The target is a virion structural protein from unclassified Caudoviricetes.

Target sequence: MSLAGAILISTTIVSGIYAGGSSETTTKMESIDSCWKAVGAIQDTTAANGTKVKVVRTQAGVVLEYEFDNKNIRREMSCVSM

Starting antibody Fv, numbered sequentially along each chain: VH: QVQLQHSGGGLEQPGGSLRISCAASGFSFSNTYMSWVRQAPGKGLQWVSTIARGGSSAHYADSVRGRFTVSRDTSKNMVYLQMNSLRVEDTALYYCVKDNSGFDFWGQGTLVTVSS VL: DIQMTQSPATLSVSPGETVTLSCRASQSVEDYVAWYRHKAGQAPMILVSGGSTLQSGAPARFSGSGYGTEFTLTITSLQSEDFAVYYCLQWREYPFTFGQGTKVEVK

Every structure and binding outcome here is a computed prediction, not a laboratory measurement.

Round 1 tries heavy A52F/G54S, and the predicted binding call is a large loss. In the starting design, which is the first baseline, heavy Ala52 makes no steady contact, while its CDR-H2 neighbour Gly54 grazes target Asp33, Trp36 and Lys37. With both enlarged, the antibody cannot be placed reliably on the target. The loop may lack room for a phenyl ring, though the pair leaves the cause open. Neither swap is kept.

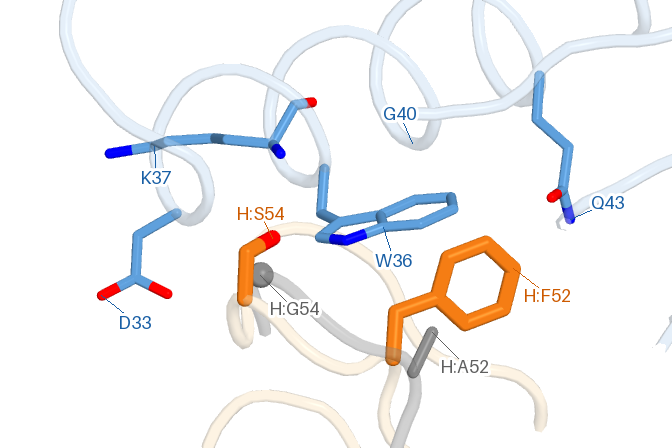
Heavy A52F/G54S beside target Asp33, Trp36, Lys37, Gly40 and Gln43, with old side chains in gray, new ones in orange and target residues in blue. Only one of the repeated predictions is pictured each time, with dashes for its possible hydrogen bonds; only those that persist from model to model count as bonds in the text.

In round 2, heavy S101Y is expected to leave affinity about where it is. The serine in CDR-H3 only brushes target Arg57, whereas the longer tyrosine rests against target Gln59. That added contact brings no clear benefit in this setting, so the baseline stays.

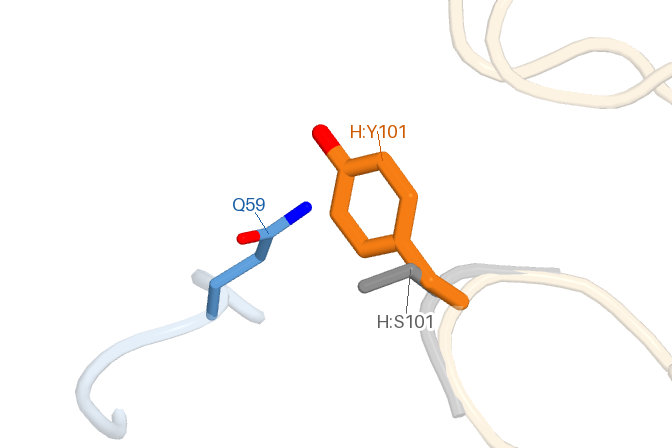
Heavy S101Y next to target Gln59.

Round 3 pairs heavy Y33F with light Y94F, and against the baseline its modelled hold is far looser. Both tyrosines lie by target Arg57, heavy Tyr33 pressed against it and light Tyr94 just in reach. Each swap keeps the ring and removes a hydroxyl, yet no convincing complex emerges. At least one hydroxyl may therefore matter here, and the pair is dropped.

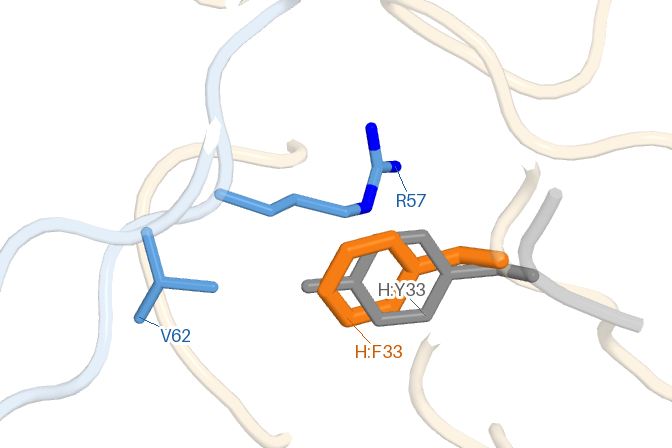
Heavy Y33F with target Arg57 and Val62.

Round 4 brings heavy Y33F/R53P, which seems to hurt predicted binding. In the baseline, heavy Tyr33 leans on target Arg57 and heavy Arg53 lies against target Trp36. Proline removes a charge and restricts the CDR-H2 backbone, but the variant's placement is too uncertain to show what either swap does. The starting design carries on.

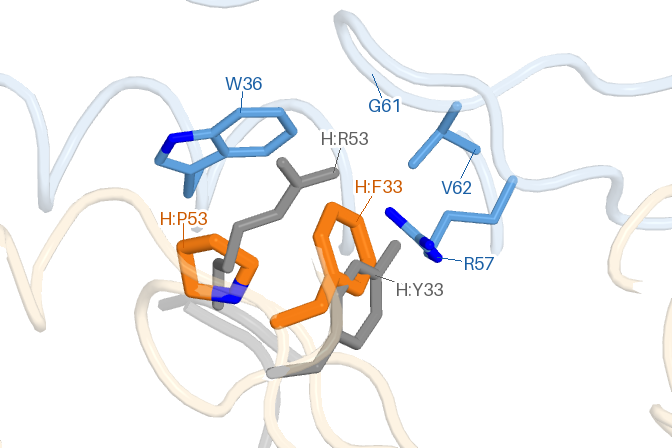
Heavy Y33F/R53P among target Trp36, Arg57, Gly61 and Val62.

Round 5 sets heavy Y33F with light F96D against the baseline, and the variant is computed to bind tighter. Heavy Phe33 sits against target Arg57 as the tyrosine did. In CDR-L3, light position 96 trades a ring's contact with that arginine for a salt bridge, giving it a second acidic partner alongside heavy Asp99. Charge pairing is a plausible source of the gain, although neither swap is tested alone.

The surroundings shift too. Heavy Arg53 gains hydrogen bonds to the backbone of target Gln59 and Gly61, and light Glu93 settles against target Lys54. Heavy Ser56 loses its hydrogen bond to target Lys37, as do heavy Asp99 and light Tyr32 to target Arg57. Both swaps enter the baseline.

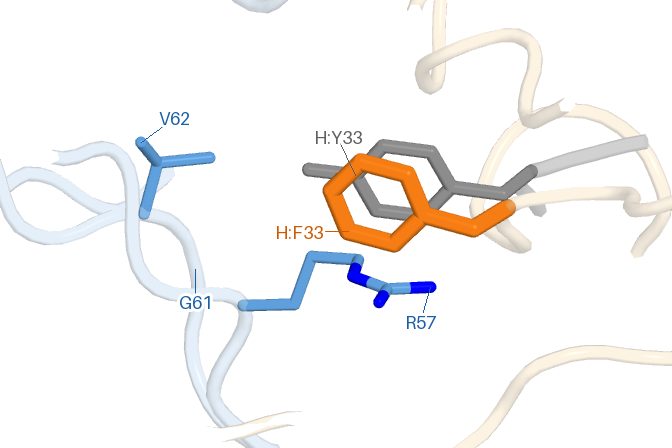
Heavy Y33F near target Arg57, Gly61 and Val62.

If the binder takes on light R92W/Y94A, as in round 6, its engagement is predicted to be badly impaired. Light Arg92 forms a salt bridge with target Glu65, despite the like charge of target Arg74 nearby. Light Tyr94 now lies against target Val55 and Arg57 and hydrogen-bonds to the latter. Tryptophan has no charge and alanine has neither ring nor hydroxyl, which may be why no dependable binding position is found. The swaps are discarded.

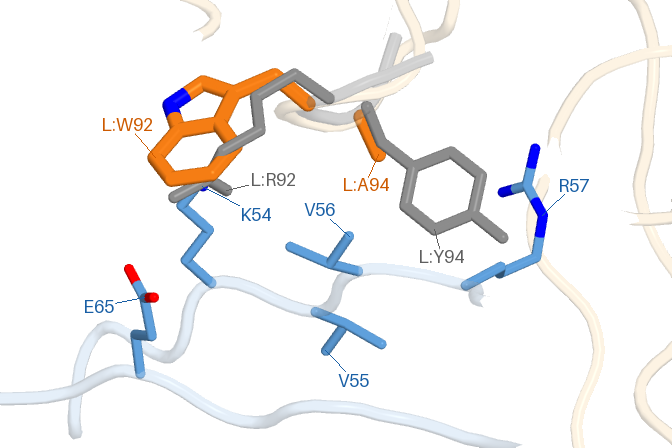
Light R92W/Y94A facing target Lys54, Val55, Val56, Arg57 and Glu65.

For round 7, heavy R53Q with light D96A, the computed call is a large loss. Heavy Arg53 had touched target Trp36 and bonded to the backbone of Gln59 and Gly61, while light Asp96 paired with target Arg57. The variant has no clear fit to inspect. Alanine cannot keep the salt bridge, and the shorter glutamine may miss the backbone, so either could contribute. The baseline is unchanged.

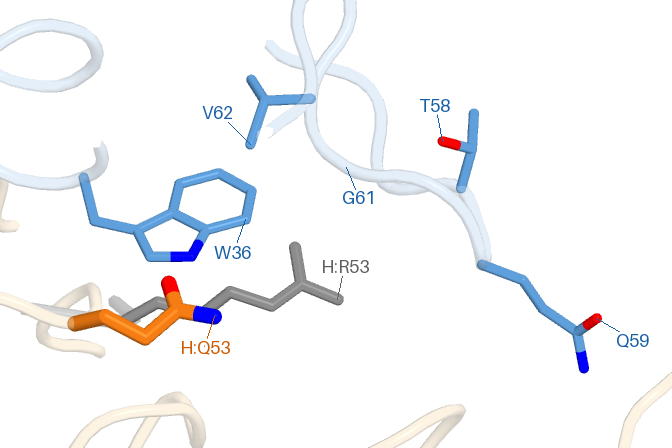
Heavy R53Q with target Trp36, Thr58, Gln59, Gly61 and Val62.

Round 8 returns to heavy S101Y, which is now expected to raise affinity. Where serine skimmed target Gln59, tyrosine covers both Thr58 and Gln59, laying a broad ring along this target loop. Light Trp91 gains a hydrogen bond to the backbone of target Arg57, while heavy Arg53 gives up its bonds to target Gln59 and Gly61. The same swap was neutral in round 2, so its value apparently depends on the round 5 changes around Arg57. It joins the baseline.

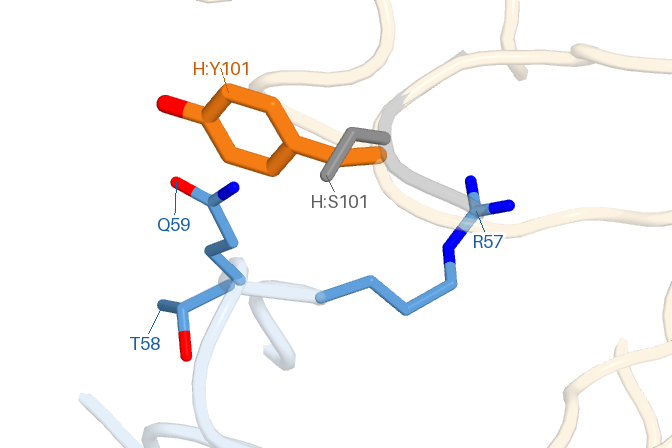
Heavy S101Y alongside target Arg57, Thr58 and Gln59.

Round 9 makes heavy T50S/F103I, and next to the baseline its predicted grip is much looser. Both original residues only graze target Arg57. Heavy Ser50 still does, Ile103 has no steady contact, and heavy Arg53 even regains contact with target Gly61. These small changes do not explain so large a drop, though the smaller side chains might support the antibody's loops less well. Neither is retained.

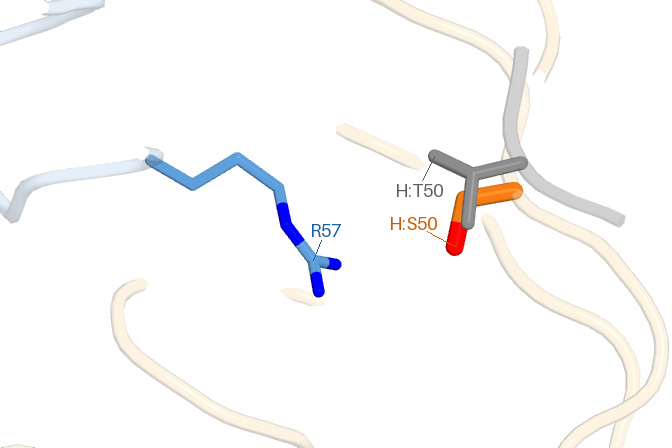
Heavy T50S beside target Arg57.

Round 10 tests heavy R53P/G54S, which appears to help modelled binding. Proline takes over the arginine's contact with target Trp36, and heavy Phe33 now reaches that tryptophan too. Heavy Ser54 rests on target Asp33, replacing glycine's backbone hydrogen bond to target Lys37. Proline rings often sit well on aromatic faces, and a stiffer loop may suit this helix. Each swap appeared earlier in a losing pair, so partners and background seem to matter. Both are carried forward.

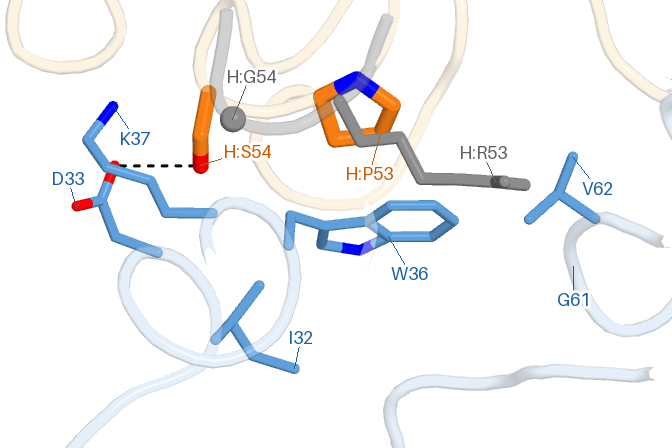
Heavy R53P/G54S by target Ile32, Asp33, Trp36 and Lys37.

Round 11 compares heavy N31F plus light Y32I with the baseline, and the variant is predicted to bind far more weakly. Heavy Asn31 hydrogen-bonds to target Trp36, and light Tyr32 covers target Val56. Phenylalanine lacks asparagine's polar group and isoleucine lacks tyrosine's flat ring. Either loss could explain why the complex is no longer modelled with confidence, and both swaps are set aside.

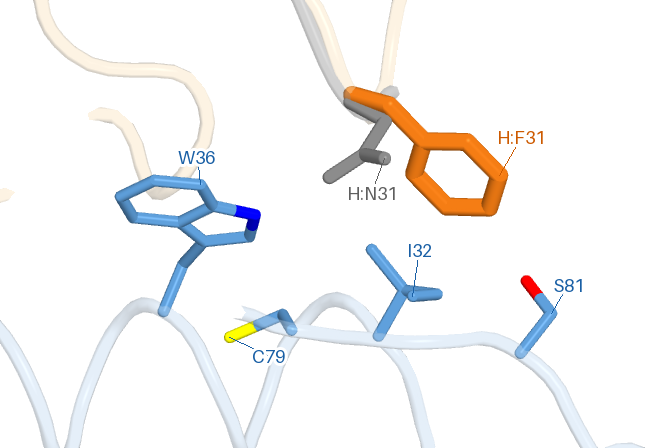
Heavy N31F, laid onto the earlier design's pose, with target Ile32, Trp36, Cys79 and Ser81.

With light Y32F/R92K in round 12, engagement is expected to be sharply impaired. Light Phe32 keeps the contact with target Val56 and adds Thr58, and light Lys92 pairs with target Glu65 near Arg74, just as arginine did. One new liability is that light Glu30 comes close to the likewise negative target Glu65. Repulsion may contribute, but the contacts do not readily account for the size of the loss. The baseline stands.

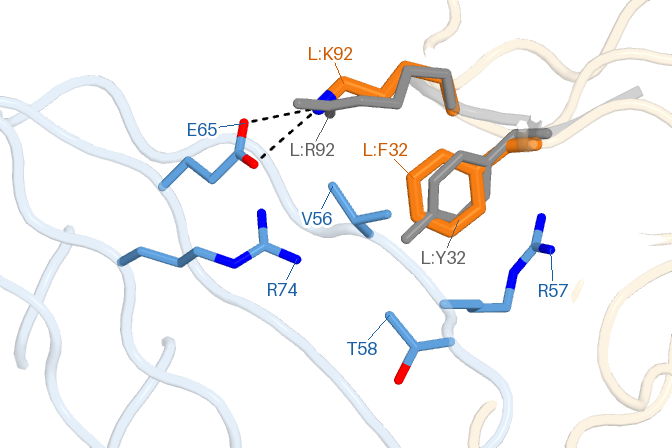
Light Y32F/R92K with target Val56, Arg57, Thr58, Glu65 and Arg74.

In round 13, the predicted verdict on light R92W/D96S is a large loss. Light Arg92 had paired with target Glu65, and light Asp96 with target Arg57. Neutral replacements can form neither salt bridge, and the variant finds no reliable seat on the target. This suggests that CDR-L3 depends on matched charges, without showing which matters more. The pair is rejected.

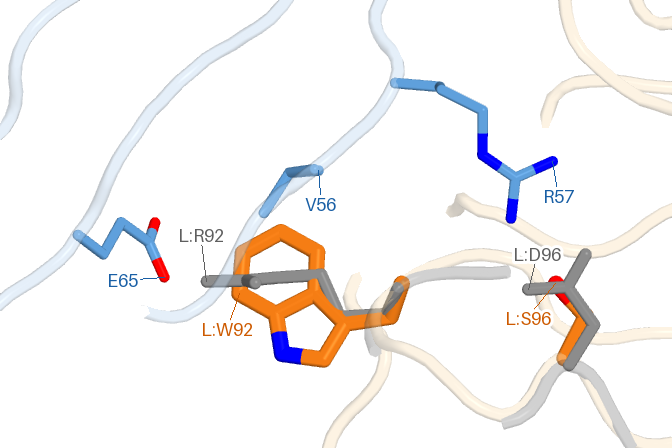
Light R92W/D96S, laid onto the earlier design's pose, with target Val56, Arg57 and Glu65.

Round 14 changes one residue, light Y94K, and is expected to lower affinity greatly. The tyrosine offered a ring to target Val55 and Arg57, plus a hydrogen bond to the arginine. With lysine, the binding arrangement becomes uncertain. Here the loss belongs to a single swap, probably because it removes that ring and puts a positive charge near Arg57. Light Tyr94 stays.

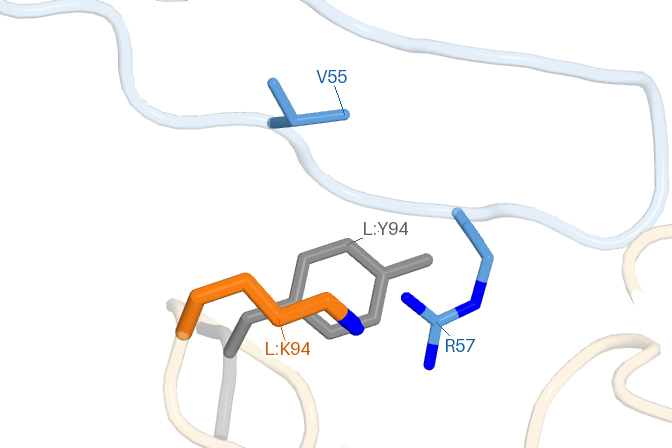
Light Y94K next to target Val55 and Arg57.

Round 15 combines heavy N31R with light R92L, and its computed hold is far looser than the baseline's. A long, charged side chain replaces the asparagine bonded to target Trp36, and leucine cannot pair with target Glu65. No trustworthy complex results, and neither swap is kept. Every replacement of light Arg92 has fared poorly, even lysine, hinting that shape matters as well as charge, though each came with a second swap.

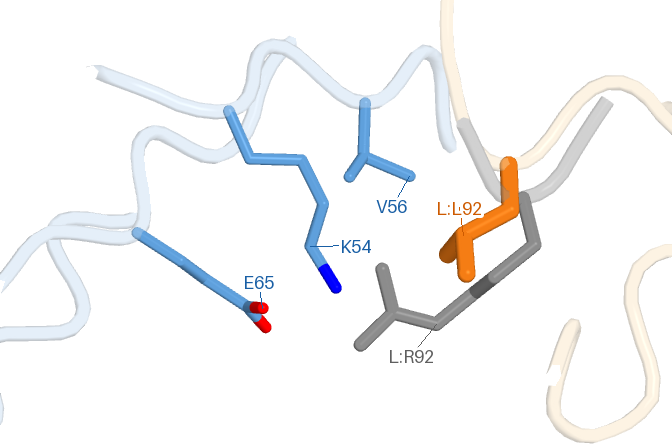
Light R92L near target Lys54, Val56 and Glu65.

Round 16 tries heavy S30G/S57L, which looks very harmful to predicted binding. Heavy Ser30 lightly touches target Ile32 and Trp36, and glycine keeps only the Ile32 contact. Heavy position 57 brushes target Gln43 as either serine or leucine. The contacts leave the drop unexplained, though glycine could make CDR-H1 floppier. The swaps are dropped.

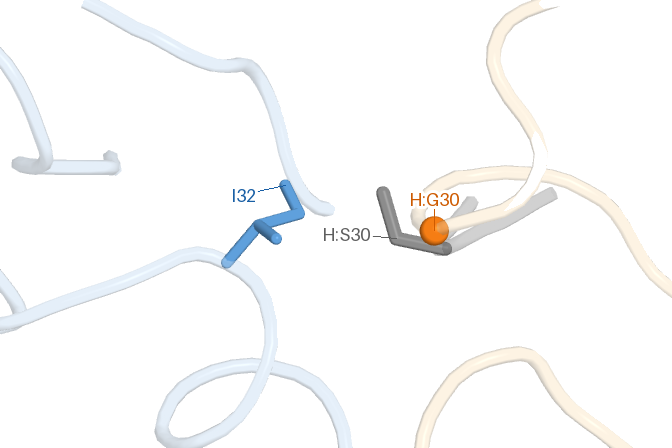
Heavy S30G beside target Ile32.

The best design is therefore the round 10 baseline, carrying heavy Y33F/R53P/G54S/S101Y and light F96D. It is predicted to bind far better than the start, and its interface is modelled with confidence.

Final sequence: VH: QVQLQHSGGGLEQPGGSLRISCAASGFSFSNTFMSWVRQAPGKGLQWVSTIAPSGSSAHYADSVRGRFTVSRDTSKNMVYLQMNSLRVEDTALYYCVKDNYGFDFWGQGTLVTVSS VL: DIQMTQSPATLSVSPGETVTLSCRASQSVEDYVAWYRHKAGQAPMILVSGGSTLQSGAPARFSGSGYGTEFTLTITSLQSEDFAVYYCLQWREYPDTFGQGTKVEVK

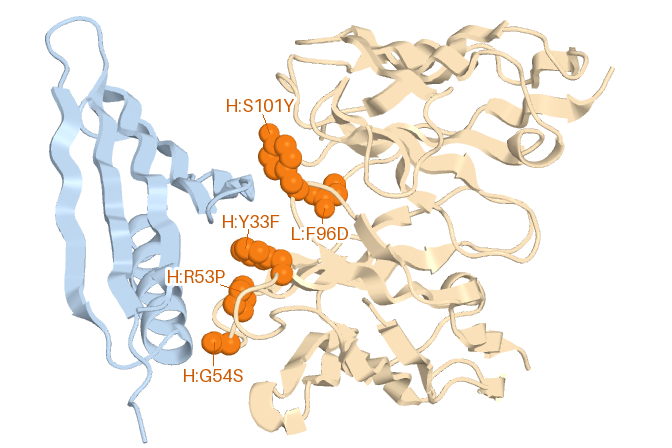
The whole final complex, with the target in pale blue, the binder in pale orange and side chains that differ from the start as orange spheres.

What the predictions favor most is a pocket of acids and rings around target Arg57. Heavy Asp99 and light Asp96 supply the salt bridges, while heavy Phe33 and Thr50 and light Trp91 and Tyr94 line the sides. With that pocket in place, tyrosine at heavy 101 helps, apparently by covering target Thr58 and Gln59.

Along the target helix, they favor compact side chains: heavy Pro53 against Trp36 together with heavy Ser54 against Asp33, and heavy Asn31 and Ser56 hydrogen-bonding to Trp36. Along the target strands, they favor opposite charges, light Arg92 for Glu65 and light Glu93 for Lys54, with light Tyr32 over Val56.

The clearest thing to avoid is lysine in place of light Tyr94. Paired swaps also argue against neutralizing light 92 or 96, or adding bulk at heavy 31 or 52. Even mild swaps and lightly touching positions deserve caution, since light Y32F/R92K, heavy T50S/F103I and heavy S30G/S57L all keep most contacts yet are predicted to bind much more weakly.